# Fitting a nanobody to an acidic helical surface

A surface crowded with carboxylates poses a chemical problem: these groups are well solvated, and a binder that covers them must make up for the water it displaces. The site here, on a carboxymuconolactone decarboxylase family protein from Flavobacteriaceae, consists of helices rich in glutamate and aspartate, with little hydrophobic surface.

Target sequence: MKLKTIRLIITLFIAANLSVFAQTESEELSPEEYSIARISAATAKGDLETLEDALHEGLDNGLSINKIKEELVHLYAYCGFPRSLMAINTLTEVLEDRKDRGIKDETGEKPTDLKNGDKYEIGKEVLAELSGVENRPKAAYAKTVPIIEVFLKEHLFADIFKRGVLSFKEREIATVAALLTMGDLAPMAKGHMNISMRLGVSQSHYSLCNPD

Starting nanobody: EVQLVESGGGLVEAGGSLRLSCVASGLTDDLYLMAWFRQVPGQEREFVSHIKVSNGKTYYADSVKGRFTISRDNAKNAMYLQMNELKPDDTAVYYCAARRRLLGFGTDRPINYFWGQGTQVTVSS

In silico complex, binder last:
């Protein structure tokens, strides 16, 4: 096995914050997963020119239109509506450009609406699956502002995470890329890196970008 | 409102060259891209090439790649299509087109091209 795949691993690390990246082997993100991370980072930064390039690359790498749409839906919870809405407009322009050029992009699977059961309990189950912890103590922020914890469980972990289309691993790849790009979020970024590793992202992938 | 005026069409022998021009006027300060399309009577409009206003990035239809070059002069608000090695299959009415950037939070603005009136290019064999 030559060093070709080493360059690929470094590319994800560089795409997050720097252009200096080492690569790792078969535990690297796939081309689609790499594109998810690149789209997320550009969205979080508000760099629409880079986002335009990342969207074309992601579609060329086999991301479906619906996976990209779902990623941008997912990201508003971390970057805010302004970043997400501007990214959605950029996607709209990219899709029209590709249509003009005669490119046929894959539509992909449709999202599922969450209609069953108690959203709060569903969100608890999703968070437990992500974190591996079922009886999580209430966080200080949830004691201070209880409604925020309800929004996290009922909306983020239920309404958004249970839409399907993106796997939990793919969603956490997007989340980590966004948090690292926004900066000054080290405790949150570290927590989500741990979640992503539980879901199959290799630890060696993060050794070069781990903020301590 | 954007107005587009094409020029430079005409008759040329196969293997020859033409240069099309398009001058944009009106509210042009937020243009996203300018493009060339062409149409043979009885057929749909076909994409030829476009250029992004902000960064000059270009794209070409496969049928013209390597023969046509799109360029833009920001100072004159003009776009050009240099057409080399012309073939009879390049015969069409050529249209200049432009699009504005989508605004994020403003009024919902559909993706619409502004269109010129077209200029005839005829390539004889």

All structures and shifts in binding described here come from computation, not experiment. Numbering runs sequentially along each chain rather than following an antibody scheme.

Initially, the binder's K52, K57 and R101 form salt bridges with target acids, while its F47 and Y59 lie against the target's own R101. Each step alters the incumbent, the best design so far, and substitutions always refer to the binder.

## 1. I111P

I111P leaves predicted binding essentially unchanged. Proline rests against target T92 and E96 as isoleucine does, so this CDR3 position seems to accept a compact ring. The starting design remains the incumbent.

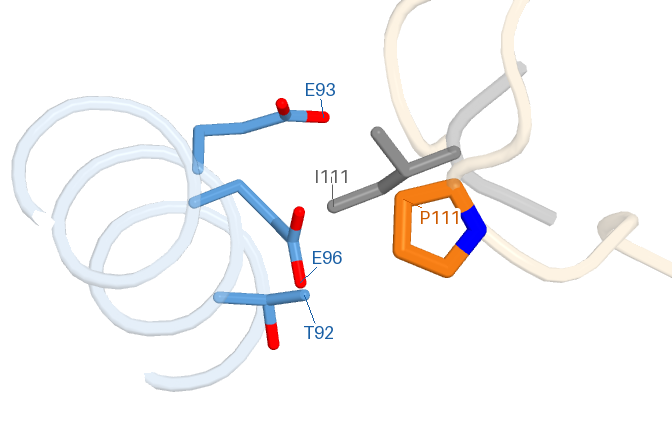
I111P beside target T92, E93 and E96, with the old side chain gray, the new one orange and target residues blue. The close-ups each come from a single predicted structure, whose polar contacts are dashed; only those that persist from model to model count as bonds in the text.

## 2. K57V+Y113W

K57V+Y113W scores about level with the incumbent and is not kept. In CDR2, valine gives up lysine's salt bridge to target D53, while in CDR3, tryptophan preserves tyrosine's hydrogen bond and packing with target D100. Other salt bridges rearrange, perhaps in compensation: binder K52 trades target D97 for E49, and binder R101 gains target E52.

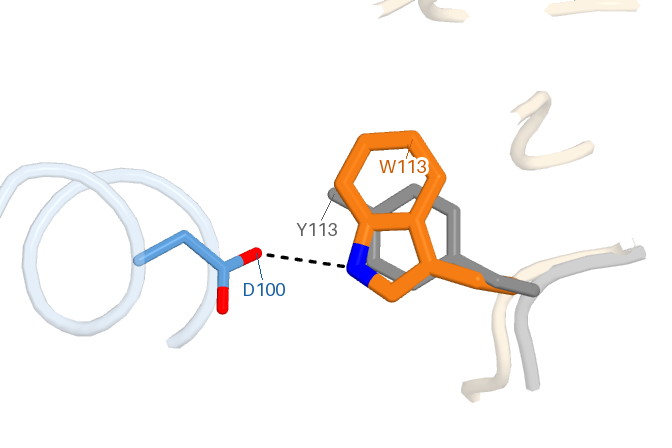
Y113W beside target D100.

## 3. R99Q+L103V

R99Q+L103V is disfavored by the calculation. In the incumbent's CDR3, R99 leans on target E96 and the L103 backbone hydrogen-bonds to target N89. The variant cannot be placed reliably on the target. Losing a positive charge near acids is a plausible cause, but the effects of the two substitutions cannot be separated.

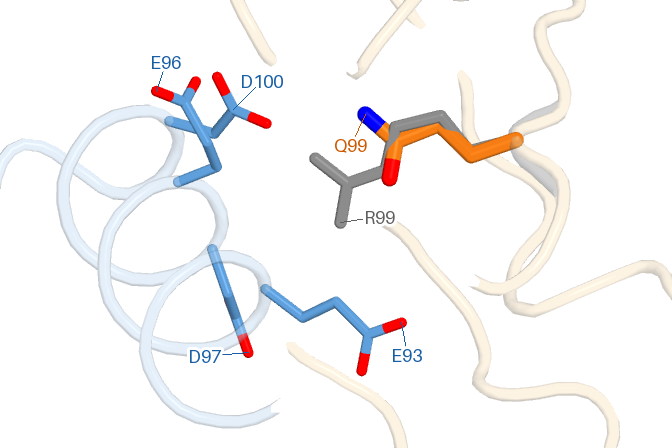
R99Q with target E93, E96, D97 and D100.

## 4. G104S

With G104S, the modelled interaction holds steady. Glycine in CDR3 only grazes target M86 and N89, whereas serine settles against M86. The closer contact brings no clear benefit, so glycine stays.

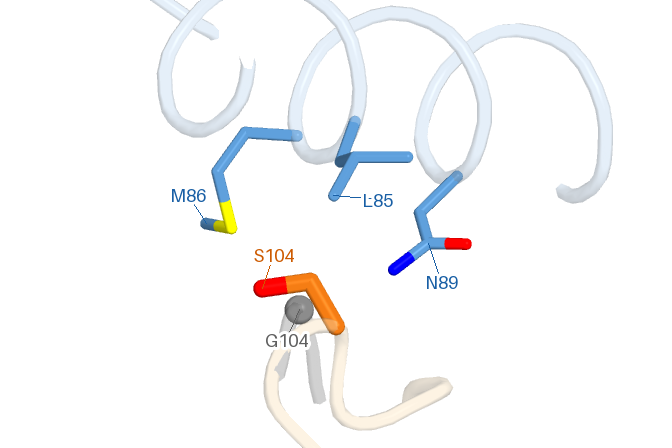
G104S near target L85, M86 and N89.

## 5. N112R

N112R makes no appreciable difference to the score and is set aside. Neither residue at this CDR3 position holds a contact with the target, suggesting that extra positive charge is not sufficient in itself.

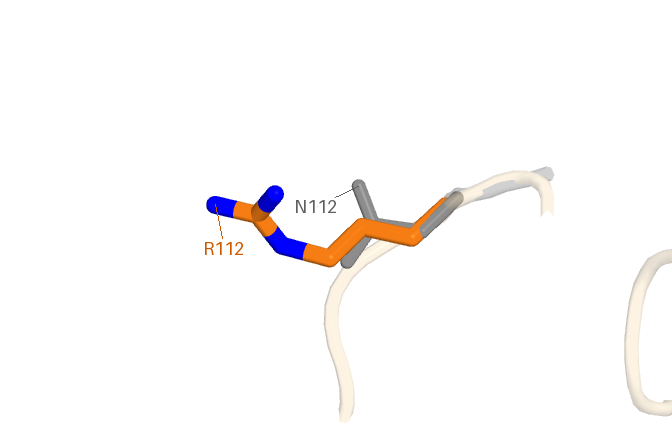
N112R, with no target residue near enough to draw.

## 6. R99E

R99E is expected to be a much weaker binder. An arginine lying against target E96 becomes a carboxylate, and no dependable bound arrangement emerges. Repulsion from target E96 and the neighboring acids is the likely reason. Both variants lacking R99 fare poorly, consistent with a need for positive charge here.

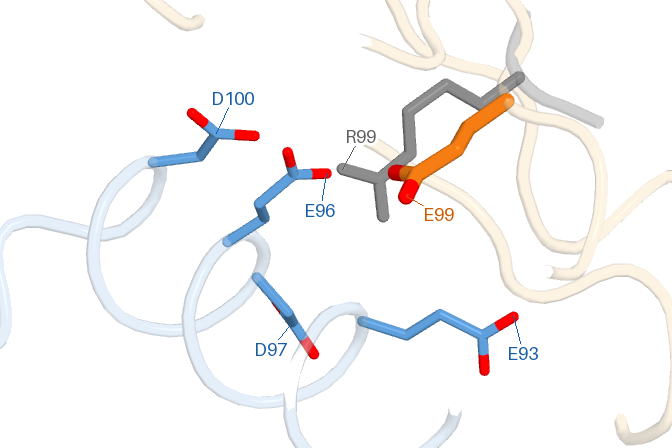
R99E with target E93, E96, D97 and D100.

## 7. Y113H

With Y113H, the modelled interface improves, and this design becomes the incumbent. Histidine retains the hydrogen bond to target D100 but sheds tyrosine's packing against it. A smaller polar ring may satisfy the carboxylate while leaving it better hydrated than tyrosine or tryptophan would.

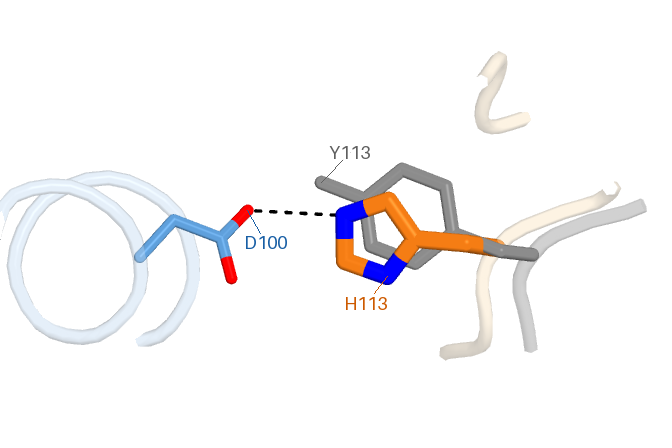
Y113H beside target D100.

## 8. S54T

S54T is neither favored nor disfavored by the calculation. Serine in CDR2 hydrogen-bonds to target E49, while threonine finds no lasting partner. Binder R101 also loses its salt bridge to target E93, and binder H113 gains packing against target E96. The changes appear minor or offsetting, and serine stays.

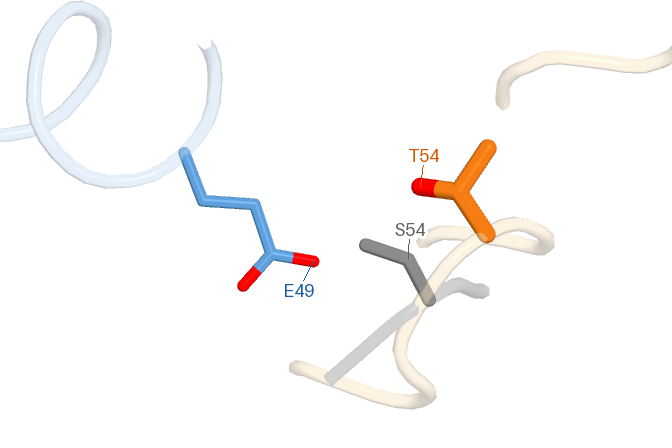
S54T near target E49.

## 9. L103R

L103R is superior by the score and joins Y113H in the incumbent. The backbone hydrogen bond to target N89 disappears and arginine makes no persistent contact, so local contacts do not explain the gain. Elsewhere, binder R99 acquires a salt bridge to target E96, while binder H50 loses a hydrogen bond to target D97. A shift in the loop or longer-range attraction to the acidic surface may be responsible.

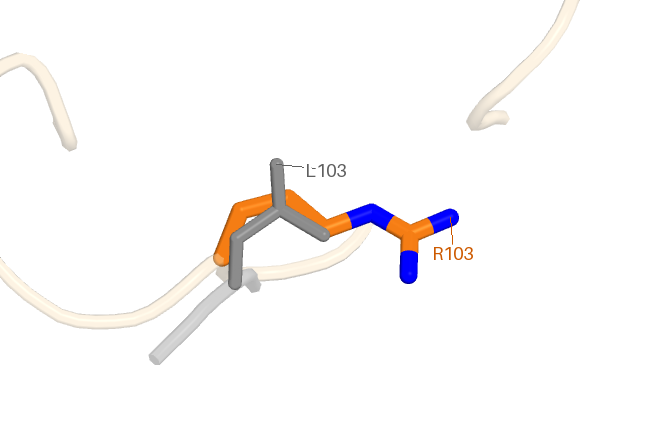
L103R, with no target residue close enough to show.

## 10. N55D

The modelled interaction gets weaker with N55D. Asparagine in CDR2 hydrogen-bonds to target E49, and aspartate loses that contact. The two are similar in shape, but aspartate lacks the amide donor and probably repels the glutamate. Asparagine is retained.

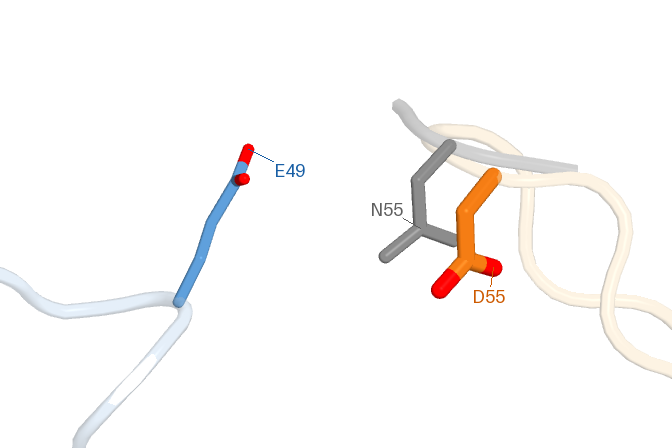
N55D near target E49.

## 11. R101Y+I111H

Under R101Y+I111H, the modelled interface deteriorates sharply. Binder R101's salt bridge to target E93 gives way to a glancing tyrosine contact, and histidine loses isoleucine's packing against target T92 and E96. Binder H113 also lets go of target D100. Either substitution could drive this loosening of CDR3, and both are dropped.

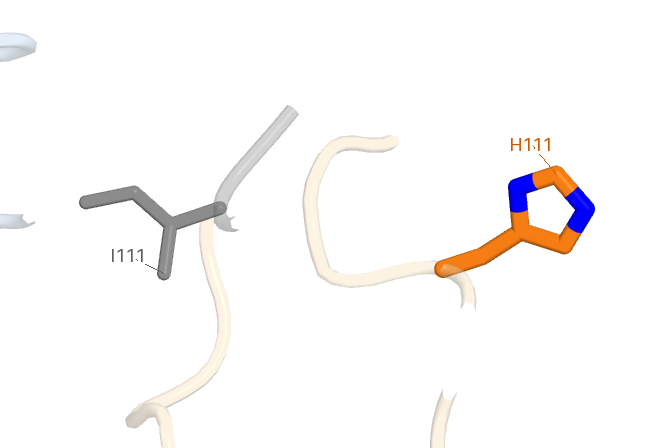
I111H, with the old binder overlaid on the new pose and no target residue near enough to draw.

## 12. I111L

I111L is expected to bind about as well as the incumbent, which stays. Leucine keeps contact with target T92 but not E96. Meanwhile, the backbone of binder G104 gains a hydrogen bond to target N89, and binder F105 leaves target L85. Together with proline's result, this suggests some freedom among nonpolar shapes at position 111.

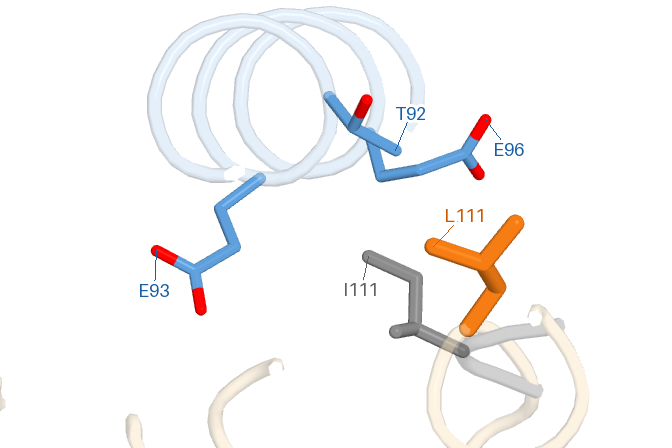
I111L beside target T92, E93 and E96.

## 13. L102I

The calculation is indifferent to L102I, so leucine remains. Both isomers nestle against target N89, T92 and E93 and hydrogen-bond to E93 through the backbone, which may be why branching matters little. Again, binder G104 gains its bond to target N89 as binder F105 parts from target L85.

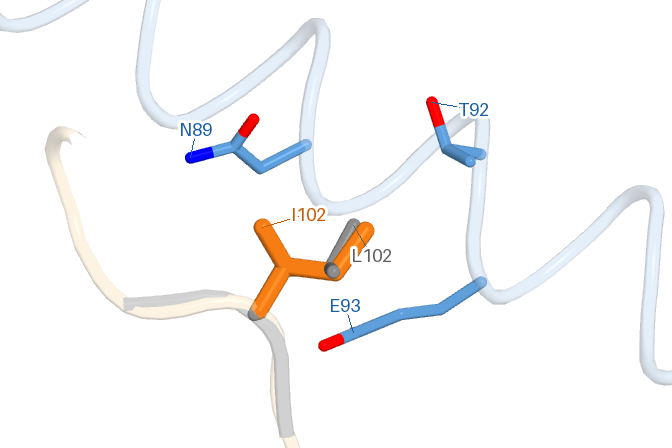
L102I against target N89, T92 and E93.

## 14. H113N

H113N is inferior by the score and is not adopted. Histidine's hydrogen bond to target D100 dwindles to a marginal contact, probably because asparagine is too short to reach well. Binder H50 regains its hydrogen bond to target D97, but this does not make up the difference.

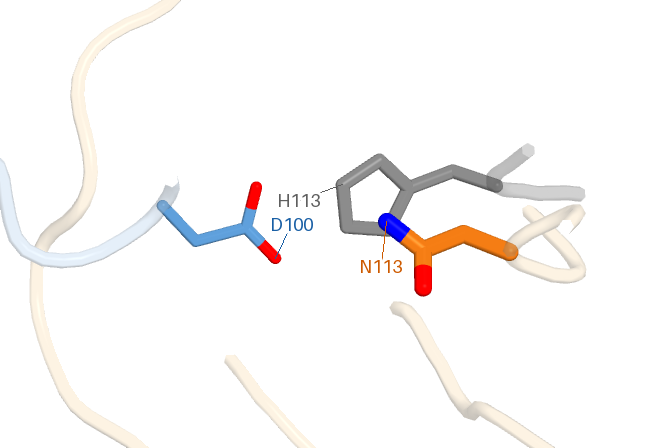
H113N near target D100.

## 15. Y59L

The calculation disfavors Y59L, leaving tyrosine in CDR2. Leucine still touches target R101, but an aromatic face may suit that arginine's flat guanidinium group better. Binder K52 also loses its salt bridge to target D97, which could add to the cost.

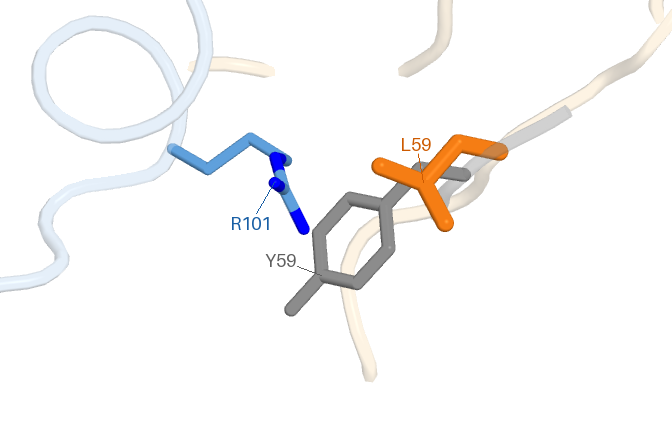
Y59L against target R101.

## 16. D29L+L33I

D29L+L33I is expected to be a stronger binder and becomes the incumbent. In CDR1, I33 now rests against target E93, where leucine had no stable contact, while position 29 stays unengaged. Binder K52 gains a salt bridge to target E93, binder K57 gains one to target E52, and binder H50 packs against target D97. In exchange, binder Y32 loses target E52 and E93, and binder R99 loses its bridge to target E96. Better packing and removal of a negative charge may both help, but neither substitution is tested alone.

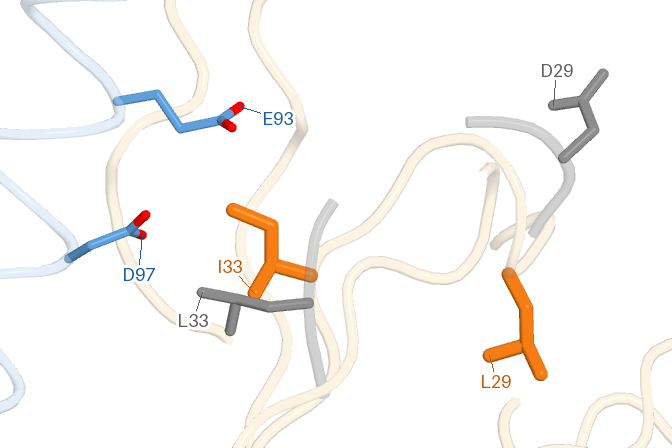
D29L+L33I with target E93 and D97.

## What this target wants from a binder

The best design carries D29L+L33I+L103R+Y113H. It is far superior to the start by the score, and its interface is predicted with confidence.

Final sequence: EVQLVESGGGLVEAGGSLRLSCVASGLTLDLYIMAWFRQVPGQEREFVSHIKVSNGKTYYADSVKGRFTISRDNAKNAMYLQMNELKPDDTAVYYCAARRRLRGFGTDRPINHFWGQGTQVTVSS

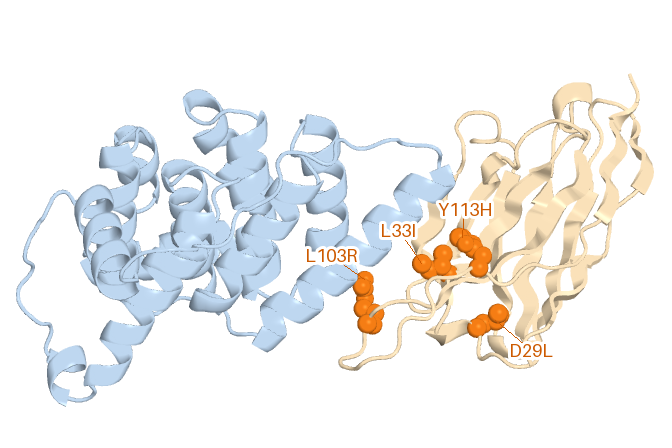
The final complex, with the target pale blue, the binder pale orange and side chains that differ from the start as orange spheres.

The predictions favor positive side chains placed against the target's acids. Binder K52 pairs with target E52, E93 and D97, binder K57 with target E52 and D53, binder R99 with target D97 and D100, and binder R101 with target E93. Arginine is also favored at binder position 103 without a steady contact, though it adds nothing at 112.

Hydrogen-bonding groups need suitable chemistry and reach. The calculation prefers asparagine to aspartate at binder position 55, facing target E49, and histidine to tyrosine or asparagine at 113, facing target D100.

Packing completes the modelled interface. The binder's aromatic F37, F47 and Y59 cover the region of target D100 and R101, its aliphatic I33 and L102 sit around target N89, T92 and E93, and its F105 meets target L85. The nonpolar swaps tried at binder positions 102 and 111 are tolerated without gain.

The predictions argue against acids at binder positions 55 and 99, a short amide at 113, and leucine in place of the ring at 59. They also disfavor giving up binder R101 and the nonpolar residue at 111 together.